# Side-chain swaps in a nanobody against a lamin tail domain-containing protein

The surface covered by this nanobody (VHH) consists mostly of loops, which present prolines, an isoleucine and accessible backbone groups, along with a phenylalanine from a strand. It belongs to a lamin tail domain-containing protein from Oscillatoriales, and the sequence shown may be a single domain. All structures and outcomes here are computed predictions, and none is a laboratory measurement.

Target: MLVILGVYSWLSTSPASAQVAIAEINYKGKVKGSESDEYIEIVNNGSTPADLSGWRIEAGNVDQVFYFPARTILNPGDRIRVYTNEIHPEWGGFSFASNQPIWNNKGDEGLLYDAAGNLVASQRYSS

Starting nanobody: EVQLVESGGGLVQAGGSLRLSCVASGITISGRYMAWYRQPPGNERDWVATILNDKTLYADSVKGRFTVSRDNAKNTLYLQMNSLEPEDTATYYCWDQRKNIWGQGTLVTVSS

The two are predicted to dock like this:
């Protein structure tokens, strides 16, 4: 069996990477008034863990920011949610801790920034 | 100016207890998402416990031994640490999510 070493370099797959994105903005919560059960869902679509330490989420229509704490690791294929004012451990347990809705029911934009302040992902919606 | 000031750390024998305090100024802690973290010597900062309203979460390594609570009248967050082990030795920090503000930390040393 003859193996030609040069040929295998052409068939290299893409390098492993983390690819963090906004999977969903659930902007219409079921809890009346506060809409405490609204959330934004973040996913790692890549192949390596993502360290979200010091990353932040902003909503376009409110002056509220969620900062991820130190050592927030999102493994490949995993998802986390940041709720308006609830704790759900199965989704990471993150919350804006806001008594008011974060996500405007008529339209808004979710913005995800890395620790250096670079925009990593955004998602706009309208109703 | 927002400040978080931790206190209550010290030297304690294994099996002992300590209560840490985090006094906040410039914010009202009621209803806020707040947490305790710890940094063992030579290691990275690790999550310990979180509180939002009347809900609490704990790292597996401290469940059943540590309790986070707050006293809104004193604007103070607490960490009650029982059954301390040498691996609990660390500088303990409180954190406020909304302002992304950390305290300066309080050292806990657990001797065997």

Numbering is sequential along each chain and follows no antibody scheme. Each variant is built from, and compared with, the best design so far, called the template.

## The CDR3 edge and CDR1

Swapping binder Asn100 to Asp gives a poorer predicted binder. Both side chains rest against target Tyr67, so the contacts do not explain the drop, although an unpartnered negative charge could contribute. The template keeps Asn100.

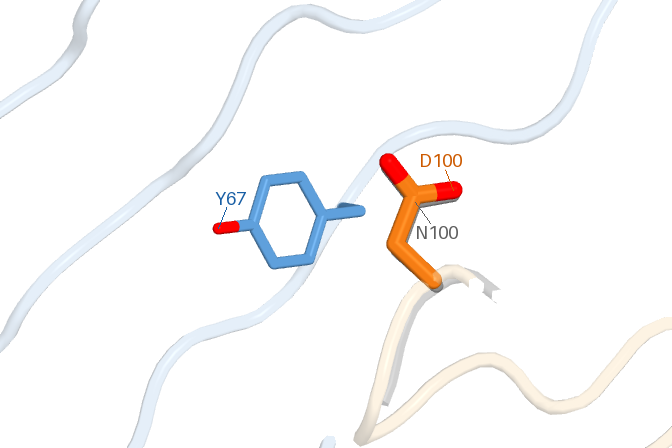
Binder Asn100 to Asp beside target Tyr67, with the old side chain in gray, the new one in orange and the target in blue. Dashes in these pictures mark polar contacts in a single prediction; a bond that most other predictions lack is treated as absent in the text.

The variant with binder Tyr33 to Asn ranks far lower. In the template, this CDR1 tyrosine lies across target Gly93, Phe94 and Ser95 and hydrogen bonds to the Gly93 backbone. With asparagine, the nanobody cannot be placed reliably, perhaps because the short amide covers too little of that loop.

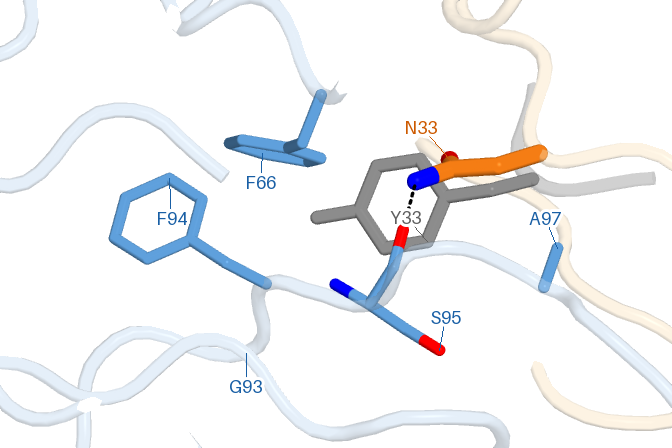
Binder Tyr33 to Asn, with target Phe66, Gly93, Phe94, Ser95 and Ala97.

## The Ile87 loop and the Phe66 patch

Changing binder Leu57 to Ala is predicted to destabilize the complex greatly. The CDR2 leucine meets target Ile87 and Pro89, whereas the variant has no dependable docking arrangement. The starting pose may rely on that hydrophobic contact.

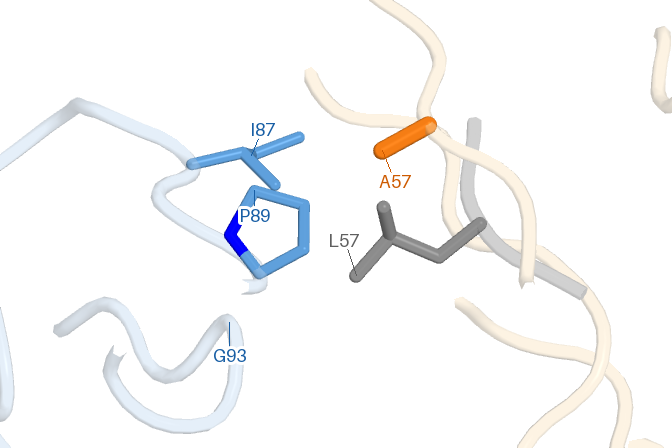
Binder Leu57 to Ala near target Ile87, Pro89 and Gly93.

Binder Leu57 to Asp is far inferior by the score, and its pose is uncertain. A carboxylate facing target Ile87 and Pro89 would probably give up water without gaining a polar partner.

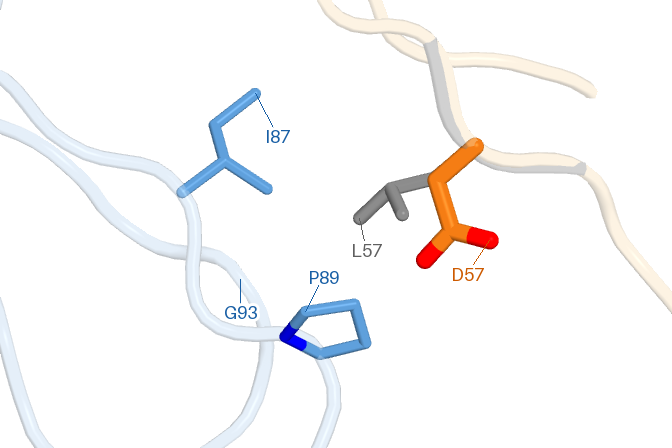
Binder Leu57 to Asp, overlaid on the template's pose, with target Ile87, Pro89 and Gly93.

In CDR3, swapping Gln97 to Tyr makes a much poorer predicted binder. Glutamine leans on target Phe66 while hydrogen bonding to the backbone of target Ser95. No trustworthy pose emerges with tyrosine, whose rigid ring may be unable to do both jobs.

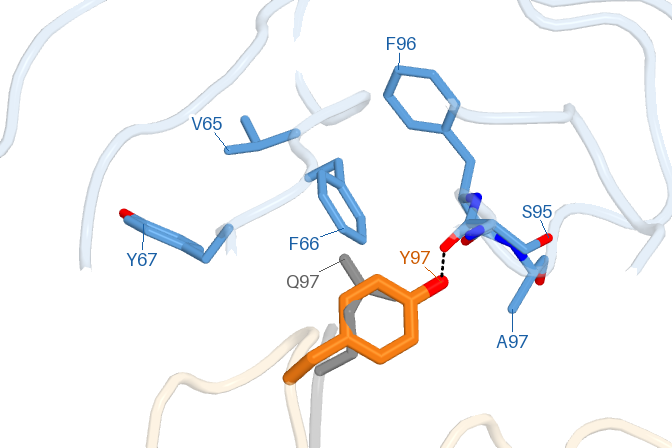
Binder Gln97 to Tyr among target residues including Phe66, Tyr67 and Ser95.

With binder Leu57 changed to Phe, the design ranks far lower. Its placement is unresolved, so any replacement for leucine's contacts with target Ile87 and Pro89 is unknown. Hydrophobicity alone appears insufficient here.

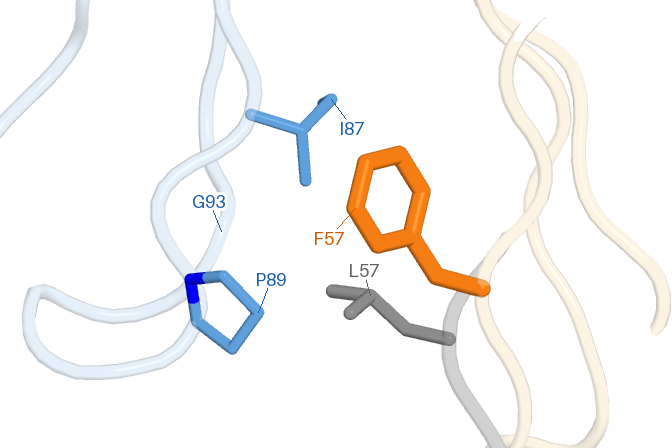
Binder Leu57 to Phe beside target Ile87, Pro89 and Gly93.

The swap of binder Leu57 to Tyr is predicted to destabilize the complex severely, again leaving the pose in doubt. Both aromatic results suggest that a ring fits poorly beside target Ile87 and Pro89. The starting design remains the template.

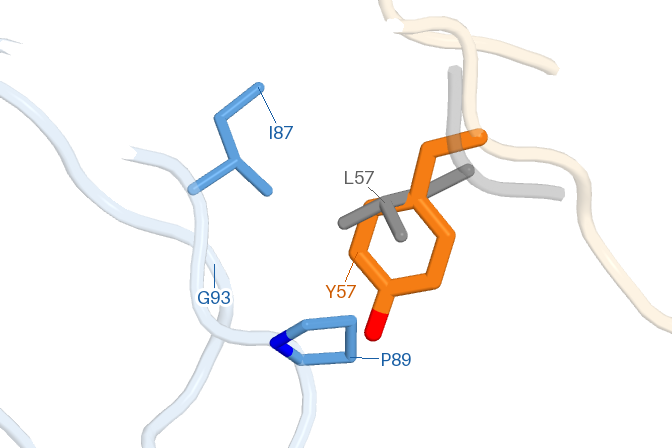
Binder Leu57 to Tyr, with target Ile87, Pro89 and Gly93.

## CDR1 and CDR2 around target Asn85 and Ala97

Changing binder Leu52 to Val leaves the ranking about level. Leucine spans target Asn85, Glu86, Ile87 and Ala97, while the shorter valine reaches only Ile87. Binder Tyr33, Tyr37 and Leu57 also lose their packing against target Gly93, Pro69 and Pro89, respectively. The contacts do not reveal why these losses cost so little, and Leu52 is retained.

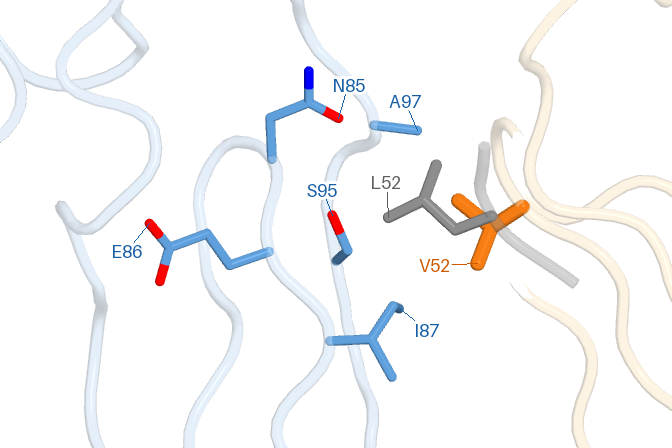
Binder Leu52 to Val, with target Asn85, Glu86, Ile87, Ser95 and Ala97.

A variant combining binder Tyr33 to Leu, Asn53 to Gly and Leu57 to Ala ranks lower. Leu33 still meets target Ser95 but loses Gly93 and Phe94, along with the hydrogen bond. Gly53 gives up a faint contact with target Asn85, and Ala57 only grazes target Ile87 and Pro89. Elsewhere, binder Lys55 gains a hydrogen bond to the Asn85 backbone, while binder Trp102 leaves target Ala70. Thinner packing is a plausible cause, though no single swap can be blamed.

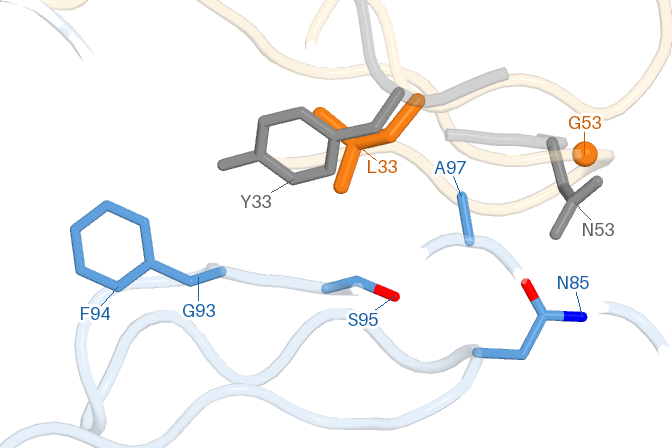
Binder Tyr33 to Leu and Asn53 to Gly, with target Asn85, Gly93, Phe94, Ser95 and Ala97.

Binder Asn53 to Val proves far inferior by the score. The asparagine only brushes target Asn85, which hardly explains why the variant lacks a reliable pose. Valine's branching close to the backbone may strain the CDR2 loop.

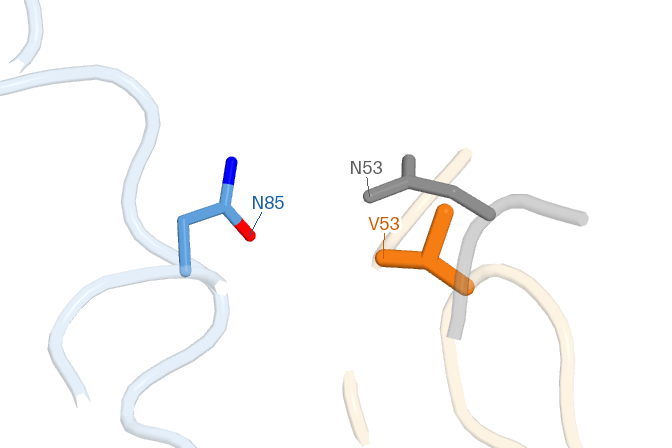
Binder Asn53 to Val next to target Asn85.

Swapping binder Gly31 to Ala yields a comparable predicted binder. Either residue makes only glancing contact with target Ala97, so the added methyl group seems to matter little. The template is unchanged.

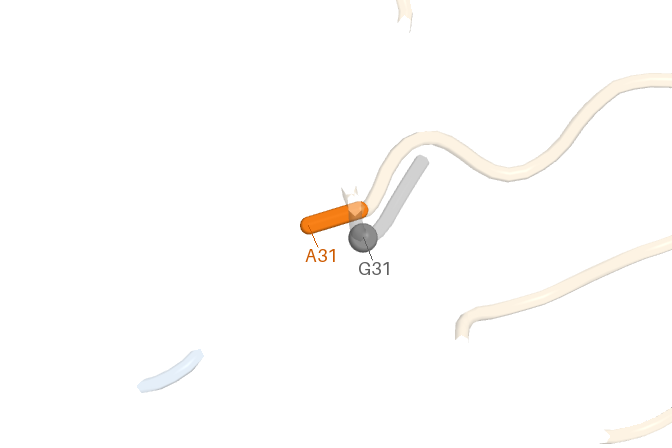
Binder Gly31 to Ala, with no target residue near enough to be drawn.

## Across the three CDRs

Together, binder Gly31 to Asp, Leu57 to Ala and Asn100 to Asp give a far better predicted binder, which becomes the template. The nanobody shifts on the target. Asp100 trades the old contact with target Tyr67 for packing against Pro69 and a hydrogen bond to the Ala70 backbone. Ala57 holds target Ile87 but not Pro89, and Asp31 merely skims target Ala97.

In the shifted pose, binder Tyr33 and Thr50 gain contact with target Ile87, and framework Trp47 covers target Pro89. Binder Tyr33, Tyr37 and Glu44 lose their packing against target Phe94, Pro69 and Arg71, respectively. Ala57 and Asp100 each rank lower alone, so the benefit appears to depend on context, and Asp31 is never tested separately. One possibility is that the smaller residue at 57 lets its neighbors close around Ile87 once the other swaps support the shift.

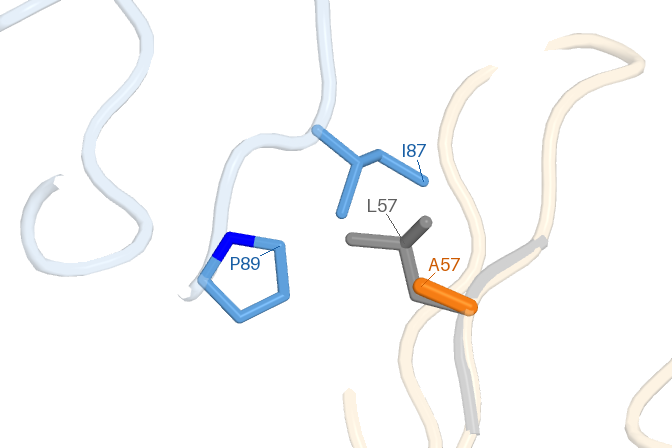
Binder Leu57 to Ala beside target Ile87 and Pro89, with the earlier binder superimposed on the variant's pose.

Changing binder Asn53 to Gly is predicted to stabilize the complex, and the swap is carried forward. In the shifted template, Asn53 hydrogen bonds to target Asn85, whereas glycine makes no lasting contact. The contacts therefore do not account for the gain. Glycine may ease a backbone turn, which would also fit the earlier result with valine.

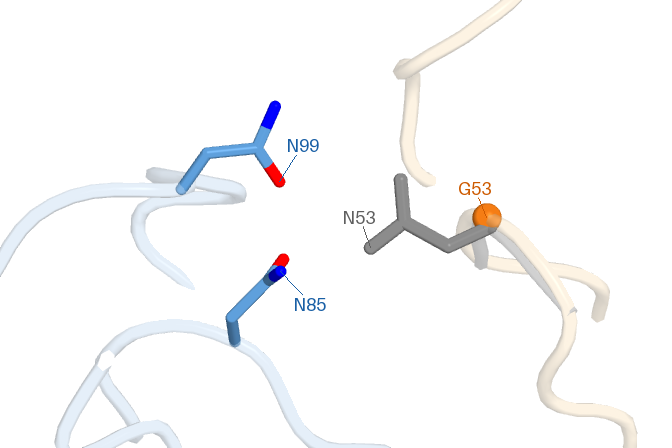
Binder Asn53 to Gly, with target Asn85 and Asn99.

The variant carrying binder Lys55 to Met, Trp95 to Tyr and Asp100 to Ser ranks far lower. Met55 still lies against target Glu86 and Ile87 but lacks lysine's hydrogen bond to the Asn85 backbone. Tyr95 preserves the contact with target Pro69, while Ser100 loses both Pro69 and the Ala70 hydrogen bond and scarcely reaches target Tyr67.

Some starting contacts return, with binder Tyr37 on target Pro69 and a salt bridge from binder Glu44 to target Arg71. Meanwhile, binder Tyr33 and Ala57 release target Ile87, and Trp47 releases target Pro89. The restored contacts apparently cannot offset the losses, and the template stands.

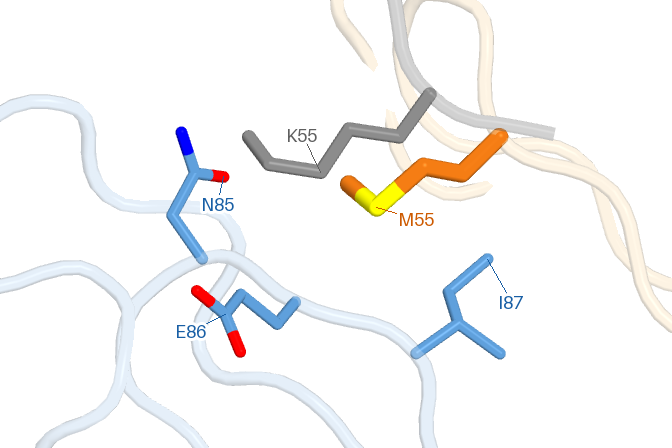
Binder Lys55 to Met alongside target Asn85, Glu86 and Ile87.

In CDR3, Arg98 to Lys produces a much poorer predicted binder, with no well-defined pose. Arg98 hydrogen bonds to the backbone of target Ala97 in the starting design, but has no persistent target contact in the current template. Since the charge is also preserved, the result is unexplained, though arginine might help shape CDR3.

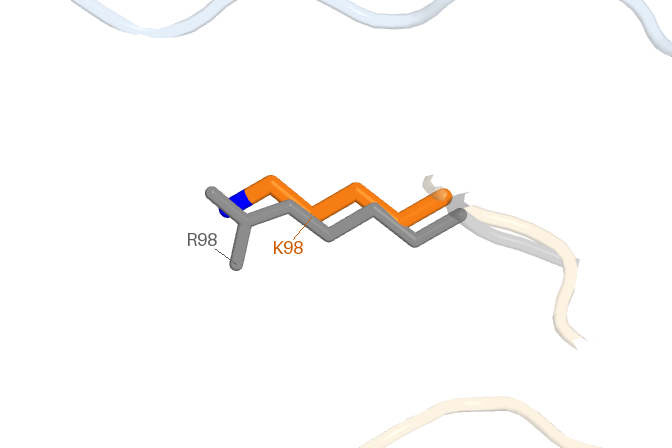
Binder Arg98 to Lys, with no target residue within drawing range.

Combining binder Asp31 to Thr, Thr50 to Val and Asp100 to Leu is predicted to destabilize the complex greatly. In the template, Asp31 lightly touches target Ala97 and Asn99, Thr50 meets target Ile87, and Asp100 engages target Pro69 and Ala70. The variant's pose is too uncertain to read. Disruption at Ala70 is one candidate cause, but the three effects cannot be separated.

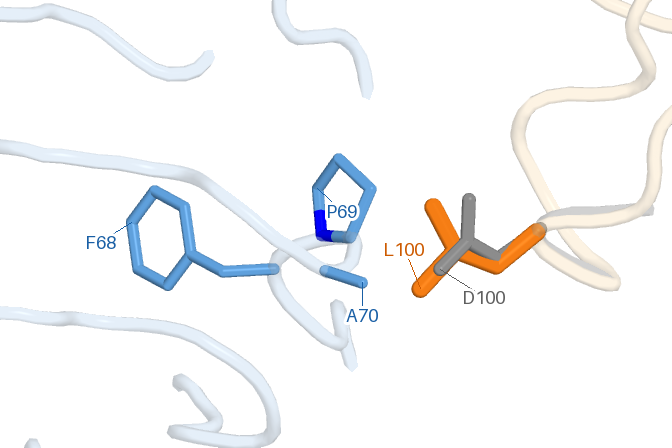
Binder Asp100 to Leu, overlaid on the template's pose, with target Phe68, Pro69 and Ala70.

A variant with binder Ile51 to Phe, Leu52 to Phe and Lys55 to His is far inferior by the score. Ile51 sits at the margin of target Ile87, while Leu52 and Lys55 together cover target Asn85 through Ile87. No credible pose results, possibly because three new rings crowd CDR2 or because histidine cannot reproduce lysine's hydrogen bond.

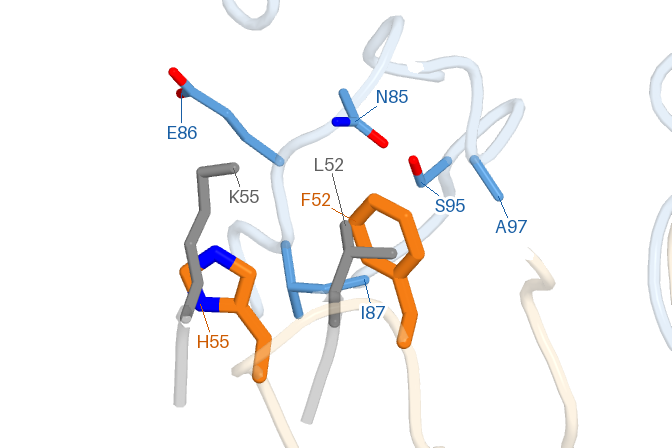
Binder Leu52 to Phe and Lys55 to His, with target Asn85, Glu86, Ile87, Ser95 and Ala97.

## The whole interface

The best design carries Gly31 to Asp, Asn53 to Gly, Leu57 to Ala and Asn100 to Asp. It ranks far higher than the start, and its interface is predicted with confidence.

Final nanobody: EVQLVESGGGLVQAGGSLRLSCVASGITISDRYMAWYRQPPGNERDWVATILGDKTAYADSVKGRFTVSRDNAKNTLYLQMNSLEPEDTATYYCWDQRKDIWGQGTLVTVSS

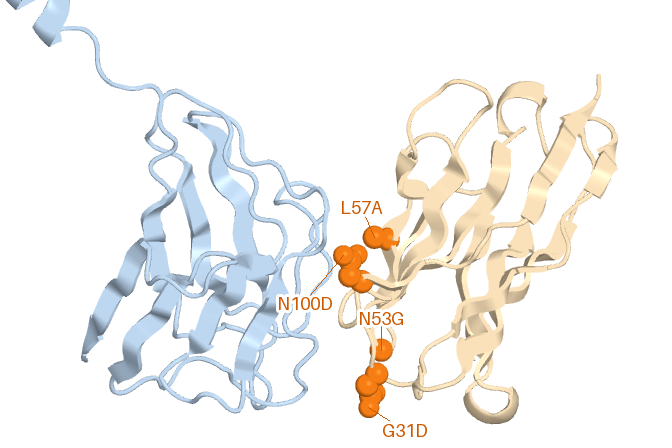
The final complex, with the target in pale blue, the binder in pale orange and side chains that differ from the start as orange spheres.

The predictions favor a binder that encloses the target's nonpolar loop residues and hydrogen bonds to the nearby backbone. Binder Tyr33, Thr50, Leu52, Lys55 and Ala57 surround target Ile87, while Trp47 and Trp95 supply aromatic surfaces for target Pro89 and Pro69. The backbone bonds come from residues with polar groups: binder Tyr33 to target Gly93, Lys55 to Asn85, Asp100 to Ala70, and Gln97, which also rests on target Phe66, to Gly93 and Ser95.

Within the binder, the predictions also favor glycine at 53, arginine at 98 and an aliphatic residue at 52. Ala57 and Asp100 are favored only as part of the combination with Asp31. The changes they disfavor include shortening Tyr33, placing an aromatic ring at 57 or 97, putting aspartate at 57 or valine at 53, and loading CDR2 with several rings at once.